A lone tryptophan sits among valines in the strands that form this binding site, on an AA9 family lytic polysaccharide monooxygenase from Dikarya. No experimental measurements were used here: all structures and binding effects are computational predictions.

Target sequence: MATSTQSCVRQVPNNFPIEDVTSPNMSCNVNGNVPASSVCSVQAGSTVKVEWHHVSRQQTGGDDPIADSHKGPIISYLAKVDNAATATNTQSLSWFKIQEEGLNGGVWAVDRLNAKGTGEWDVKIPSNIPAGDYLLRNEIIALHSAGSYPGAQFYMGCVQIRVAGGSGGNPSPTVRFPGAYSGSDPGVRVNIWSGLSSYVIPGPPVFGSSGGSNPQPTTSQAPQPTTSQAPQPTSTTSQAPQPTGGAGGAAQWAQCGGIGHTGPTTCATGTCVKLNDYYSQCQ

Starting minibinder, 63 residues: LSDLSDEELFRRYPEGVRRAAAGDEDNLPFSFGYKDEDGDWRFVFGNYPSPELAEELRRRFGR

This is the structural model for those sequences.
Amino acid sequence: MATSTQSCVRQVPNNFPIEDVTSPNMSCNVNGNVPASSVCSVQAGSTVKVEWHHVSRQQTGGDDPIADSHKGPIISYLAKVDNAATATNTQSLSWFKIQEEGLNGGVWAVDRLNAKGTGEWDVKIPSNIPAGDYLLRNEIIALHSAGSYPGAQFYMGCVQIRVAGGSGGNPSPTVRFPGAYSGSDPGVRVNIWSGLSSYVIPGPPVFGSSGGSNPQPTTSQAPQPTTSQAPQPTSTTSQAPQPTGGAGGAAQWAQCGGIGHTGPTTCATGTCVKLNDYYSQCQ
Amino acid sequence: LSDLSDEELFRRYPEGVRRAAAGDEDNLPFSFGYKDEDGDWRFVFGNYPSPELAEELRRRFGR
């Protein structure tokens, strides 16, 4: 079995949260439109492990994977793409929720993550989705300061996967990031310290759940949001803009060369500047 | 760390080498995927390098 690492997780520059639900960084975090160099092939129906860290995997102690006070849900989404290694406009993708965990019996998903001590979280890749390339968006929402908005903290990242096998048609419902969450959502603006007995996870229902096959779920997802337009997939905004540049044009500040680089080798903007044997960048 | 070759460091920490070369010398996460010994995919988010690893990457690959 190969145990070597694959560069299939899009890099996040630091461990700071996103706090503005309207930010373009809500999809795949800061720099989330910059592809990683590899795509990891997974089987439909298999379970993958997302391993969360606040500090180095080798470091012990501290608030790893996340501070105990940072209670909240853990949520995963997929978005179908033509090529996971080249997808660059993650804000225009159609995301569907594949898994969620919130508050069950007074225990938050974050509490369960921390109780494992390893930062590991199981995520099941659905078997009833088309084969092909996806971005897998994994998210922790920390609600410890969410009594007002802004206040909720969004920690997320995206994995470049290719799903082998699978079956079925176009997944629904779908949403945009930004777009899926509102600052007035009961799952985003909420005082978790006031004796909360239930929690409404923001975003669409899980794809394929018994309540999720209906675009109008009657199961009480939320105490009545004052607007019924919180996550609104609009079928009229189907403008996934084509990545610019066609074949071969890396964006400014993107990698354009180096040993092991499999992406574009020319720059749509600027000049490809070698910085060391493993890395050249469009400047 | 000092006993690892440049190639082995890049194989283990490709995004760290790329960020060091780009002049980003802060302690950024090195996120990656791999199959574990049981054959399960693992996707690591937020693996921030130790100060020693960050310094070695900066020294070898950075400016």

In the starting model, the binder's second strand paired backbone to backbone with target Lys49, Glu51 and His53, alongside that tryptophan, Trp52. Its first strand ran along target Gln6 to Gln11, and its helices reached the target's C-terminal region. Each round altered the current lead, the best design up to that point, and was judged against it.

## Round 1: Position 61

The substitution p.Phe61Ile was predicted to leave binding about the same. In the binder's third helix, Phe61 had rested against target Asn276 and Tyr278, with its backbone hydrogen-bonded to Asn276. The isoleucine variant could not be placed reliably, so its contacts were unknown, but the tie suggested that the ring added little. The starting design remained the lead.

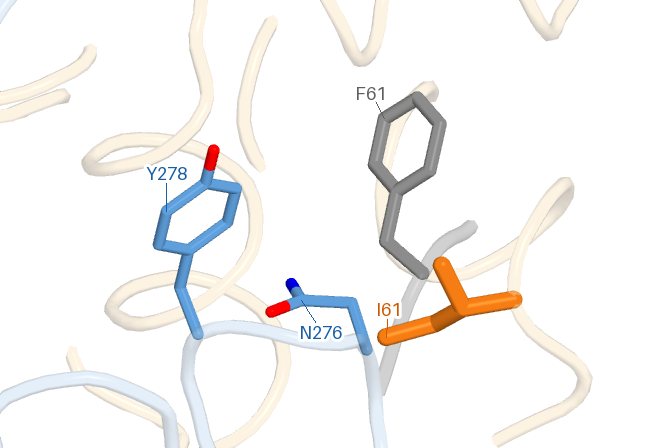
The site of p.Phe61Ile near target Asn276 and Tyr278, with the old side chain gray, the new one orange and target residues blue. Here and below, any dashes link polar atoms that lie close in one sampled model; some don't hold up in repeat predictions, and the text doesn't count them.

## Round 2: Positions 43 and 44

Together, p.Phe43Met and p.Val44Ala appeared detrimental to predicted binding. On the second strand, Phe43 had filled a hydrophobic patch including target Cys8, Val9, Cys40, Val48 and Val159, while Val44 lay against Glu51 and Arg57. No dependable model of the new complex emerged. Methionine is more flexible than phenylalanine and alanine favors strands less than valine, so either could have been responsible. Both were dropped.

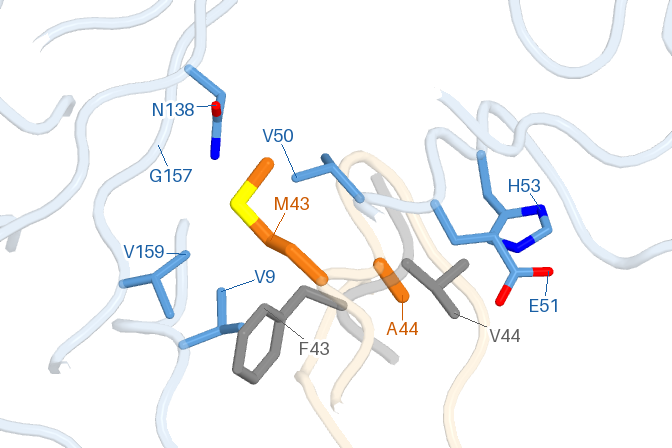
The p.Phe43Met and p.Val44Ala sites, with target Val9, Val50, Glu51, His53 and Val159.

## Round 3: Position 44

For p.Val44Lys, the computed verdict was weaker binding than the current lead. Lysine might have paired with target Glu51, but it would also have brought positive charge near Arg57 and removed a branched, strand-favoring side chain. These were only possibilities, since the variant's placement was uncertain. Val44 stayed.

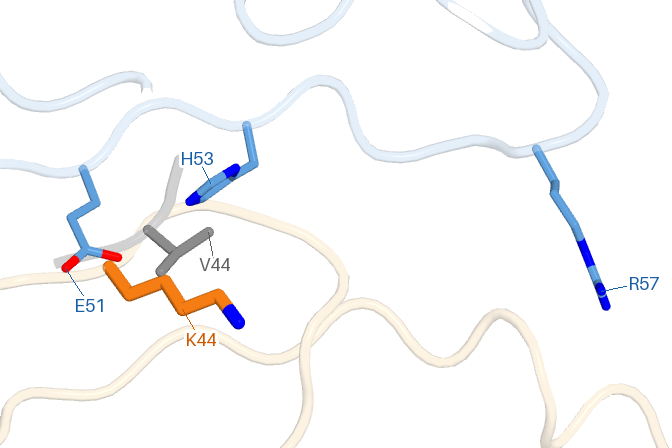
Close-up of p.Val44Lys with target Glu51, His53 and Arg57.

## Round 4: Positions 30 and 31

The predicted effect of p.Phe30Ser with p.Ser31Arg was much stronger binding. Binder Phe30, in a loop, had only grazed target Gln11, whereas serine hydrogen-bonded to it through both side chain and backbone. At the start of the first strand, Arg31 kept the old serine's contacts with target Val9 and Gln11, added packing on Val12 and hydrogen-bonded to the backbone of Met156. Arginine suits such a spot, with a long aliphatic stem for the valines and a tip that can reach a backbone carbonyl.

Elsewhere, binder Asn47 moved from target Arg57 to Asn14 and Asn15, Tyr48 lost its backbone bond to target Ser56, and Arg42 came close to the like-charged target Arg57. The gain belonged to the pair of substitutions, and both entered the lead.

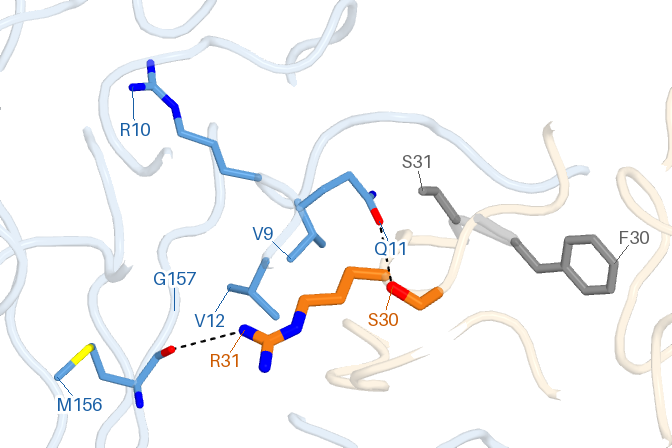
The old binder laid onto the new pose for p.Phe30Ser and p.Ser31Arg, with target Val9, Gln11, Val12 and Met156.

## Round 5: Positions 18 and 33

Placed in the current lead, p.Arg18Ser and p.Gly33Tyr shifted predicted binding sharply for the worse. Arg18, in the second helix, no longer had a stable target contact by this stage, while Gly33, in the first strand, paired with the backbone of target Gln6. A tyrosine ring may have crowded that close approach, but there was no trustworthy pose to confirm it, and the loss of Arg18 could have contributed. Neither was kept.

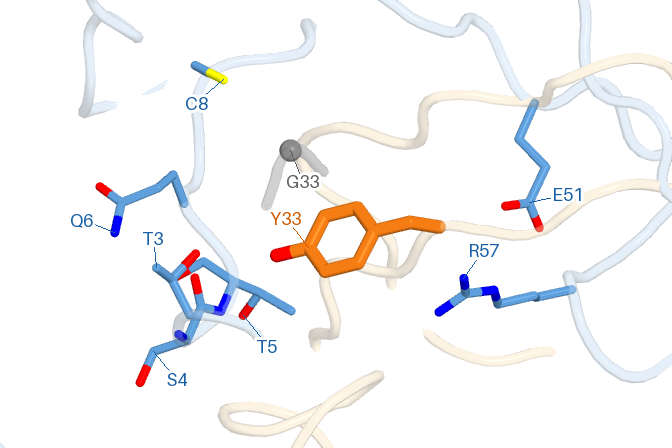
The p.Gly33Tyr variant laid onto the earlier design's pose, with target Thr5, Gln6, Cys8 and Arg57.

## Round 6: Position 45

On this prediction, p.Phe45Asn would weaken binding. From the second strand, Phe45 had nestled among target Val9, Val50, Trp52, Asn138, Gly157 and Val159. Asparagine preserved the backbone bonds to Glu51 and His53 but packed only against Trp52. The binder shifted, and its Arg31 lost the bond to target Met156. A small polar amide probably left this largely hydrophobic pocket underfilled, and Phe45 was retained.

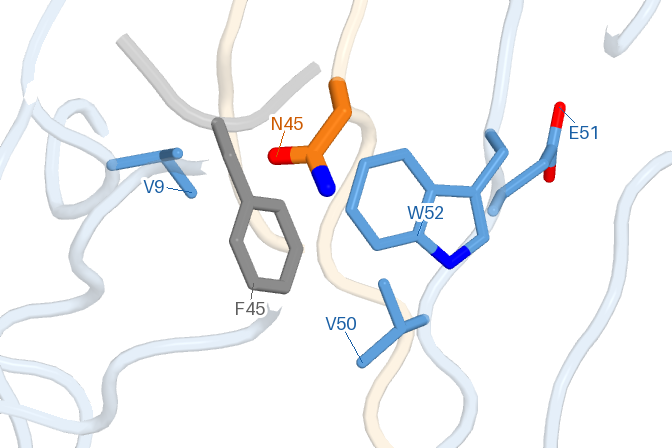
The old binder laid onto the new pose for p.Phe45Asn, with target Val9, Val50, Glu51 and Trp52.

## Round 7: Positions 7 and 50

The combination of p.Glu7Leu and p.Ser50Ala appeared inconsequential for modelled binding. Position 7, in the first helix, made no lasting target contact with either side chain. In a binder loop, Ser50 had merely brushed target Ser56, and alanine gave up that marginal touch. The lead was unchanged.

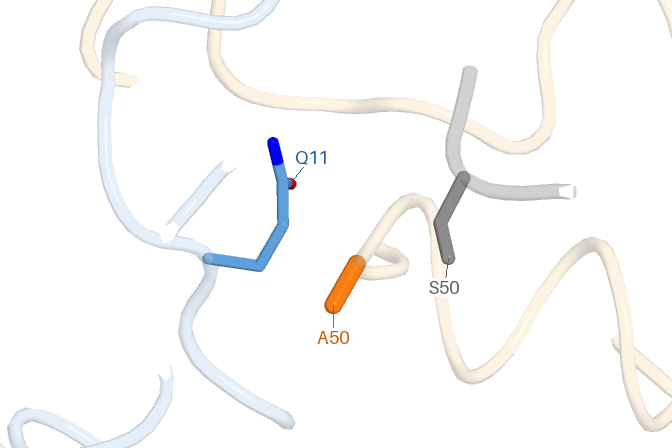
The old binder laid onto the new pose for p.Ser50Ala, with target Gln11.

## Round 8: Position 46

For p.Gly46Ala, the prediction was improved binding. Just beyond the second strand, Gly46 had made only glancing contact with target Val12, His53 and Val55. Alanine packed against His53 and Ser56, plausibly filling a small gap while stiffening the loop. Binder Arg11, Arg12 and Tyr13 also engaged target Ser4 and Thr5, although Trp41 lost touch with target Gln6. Ala46 was carried forward.

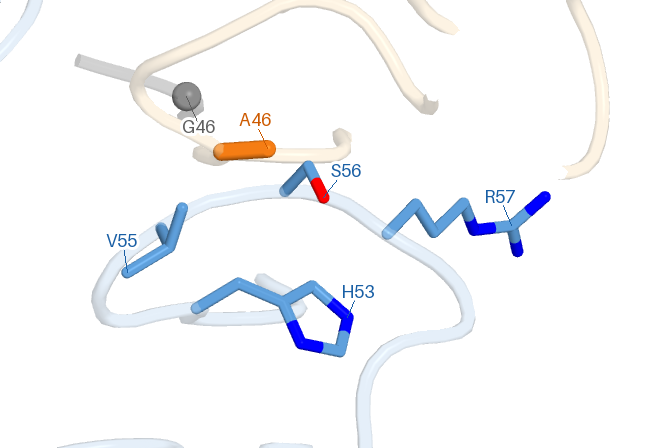
Close-up of p.Gly46Ala with target His53, Val55, Ser56 and Arg57.

## Round 9: A branched side chain at 46

The expected effect of p.Ala46Leu was much weaker binding. Leucine still met target His53 and Ser56 and also reached Val55, but binder Arg42 stopped packing on target Glu51, and binder Leu1 left target Gln58. The extra bulk probably disturbed the surrounding fit, a reminder that an added contact need not be a gain. Alanine stayed.

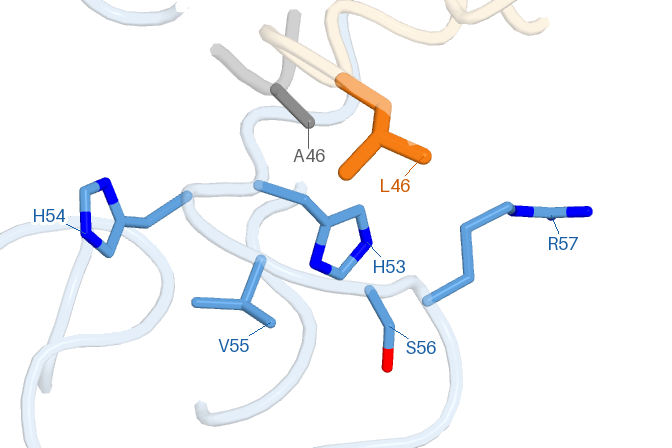
Close-up of p.Ala46Leu with target His53, Val55, Ser56 and Arg57.

## Round 10: An acidic side chain at 46

Introduced into the current lead, p.Ala46Asp moved predicted binding unfavorably. Aspartate kept the contact with target Ser56 and hydrogen-bonded to the backbone of Arg57, but no longer packed on His53. Binder Arg11 also lost a bond to the backbone of target Ala2. Taken with glycine and leucine, this suggested a niche sized for a methyl group, so Ala46 remained.

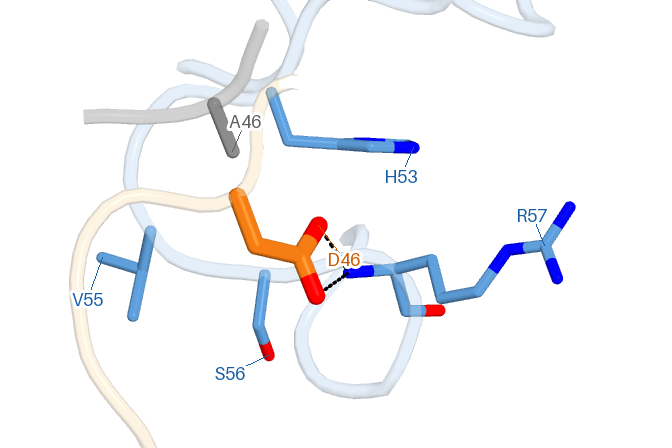
Close-up of p.Ala46Asp with target His53, Val55, Ser56 and Arg57.

## Round 11: Position 16

On this prediction, p.Gly16Ala would strengthen binding. Neither residue at this position in the second helix touched the target consistently, so contacts did not explain the result. Alanine favors helices more than glycine does and may have steadied the binder's fold. It joined the lead.

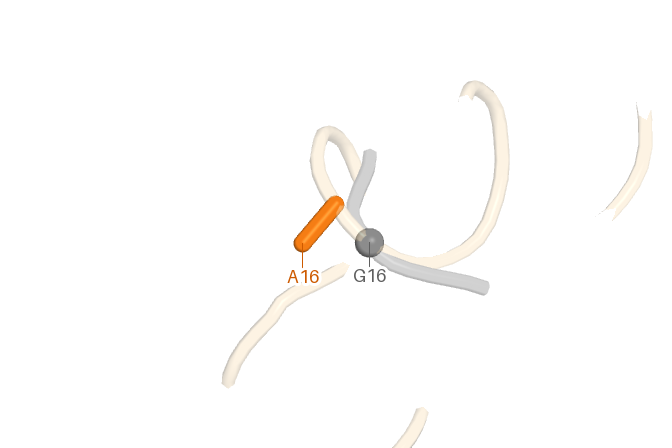
Close-up of p.Gly16Ala, with no target residue near enough to be drawn.

## Round 12: Position 31

The substitution p.Arg31Ala appeared highly detrimental to computed binding. Arg31 had spanned target Val9 and Val12 to reach the backbone of Met156, which a methyl group could not do. Although the variant gave no reliable pose, this single change supported a real role for the arginine side chain, without settling what Ser30 contributed. Arg31 was kept.

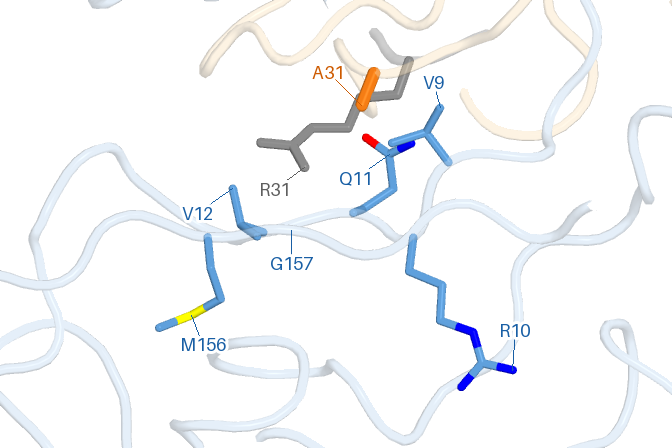
Close-up of p.Arg31Ala with target Val9, Gln11, Val12 and Met156.

## Round 13: Positions 7 and 25

For p.Glu7Lys with p.Glu25Phe, the computed verdict was stronger binding. Neither the first-helix position 7 nor the loop position 25 held a target contact before or after, while binder Phe43 and Glu52 lost packing on target Ile161 and Gln58, respectively. The contacts therefore left the gain unexplained. Removing negative charge might have mattered, but neither substitution was tested alone. Both were carried forward.

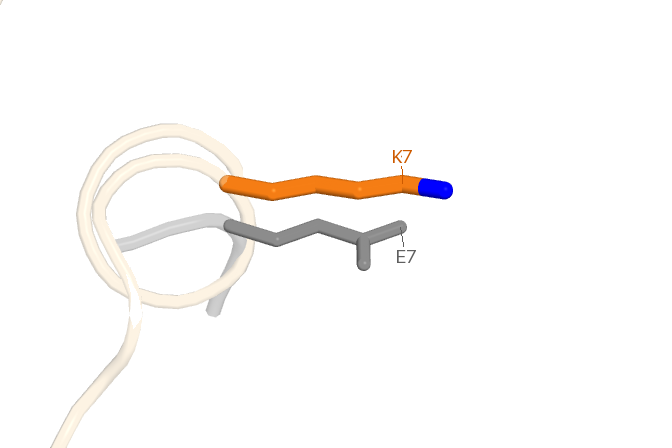
The old binder laid onto the new pose for p.Glu7Lys, with no target residue near enough to be drawn.

## Round 14: Position 13

The predicted effect of p.Tyr13Met was far weaker binding. In the loop after the first helix, Tyr13 had lain against target Met1 and Thr5. Methionine held neither contact, and binder Arg11 lost its backbone bond to target Ser4. The broad, rigid ring probably helped hold the target's N-terminal segment in place. Tyr13 stayed.

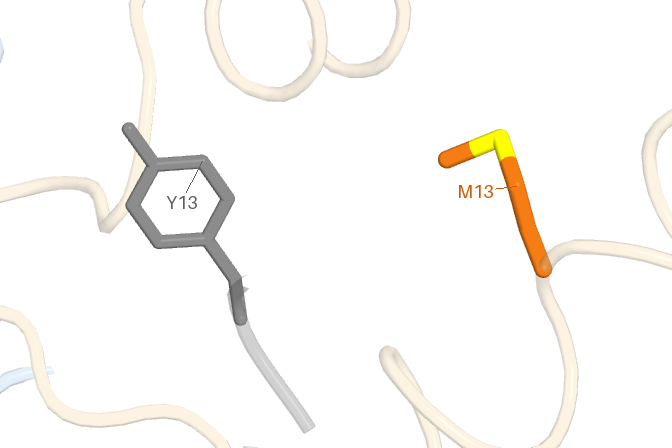
The old binder laid onto the new pose for p.Tyr13Met, with no target residue near enough to be drawn.

The best design overall came from round 13 and carried p.Glu7Lys, p.Gly16Ala, p.Glu25Phe, p.Phe30Ser, p.Ser31Arg and p.Gly46Ala. It was predicted to bind far better than the starting design, with a confidently modelled interface.

Final sequence: LSDLSDKELFRRYPEAVRRAAAGDFDNLPSRFGYKDEDGDWRFVFANYPSPELAEELRRRFGR

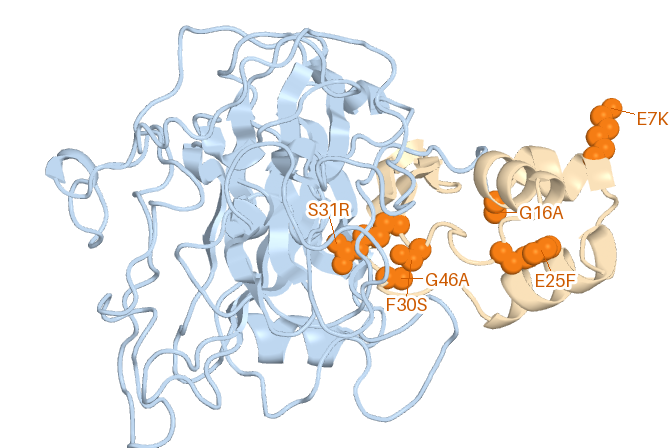
The whole final complex, with the target pale blue, the binder pale orange and side chains that differ from the start as orange spheres.

The predictions favored a binder strand paired with target Lys49 to His53 and anchored by aromatic side chains: Phe45 in the pocket beside target Trp52, and Phe43 against target Val9, Val48 and Val159. Binder Trp41 packed near target Cys40 to Val42, and Arg42 formed salt bridges with target Glu51 and Glu120, though neither was varied. Around this core, the models favored a long hydrogen-bond donor at 31 reaching target Met156, accompanied by serine at 30, along with valine at 44, alanine at 46 and a tyrosine ring at 13 against the target's N-terminus. Away from the interface, they preferred alanine at 16 and the pairing of Lys7 with Phe25.

They disfavored a small polar residue at 45, lysine at 44, bulk or negative charge at 46, truncation at 31 and methionine at 13. Methionine at 43 and tyrosine in place of Gly33 also warranted caution, although each was seen only alongside another substitution.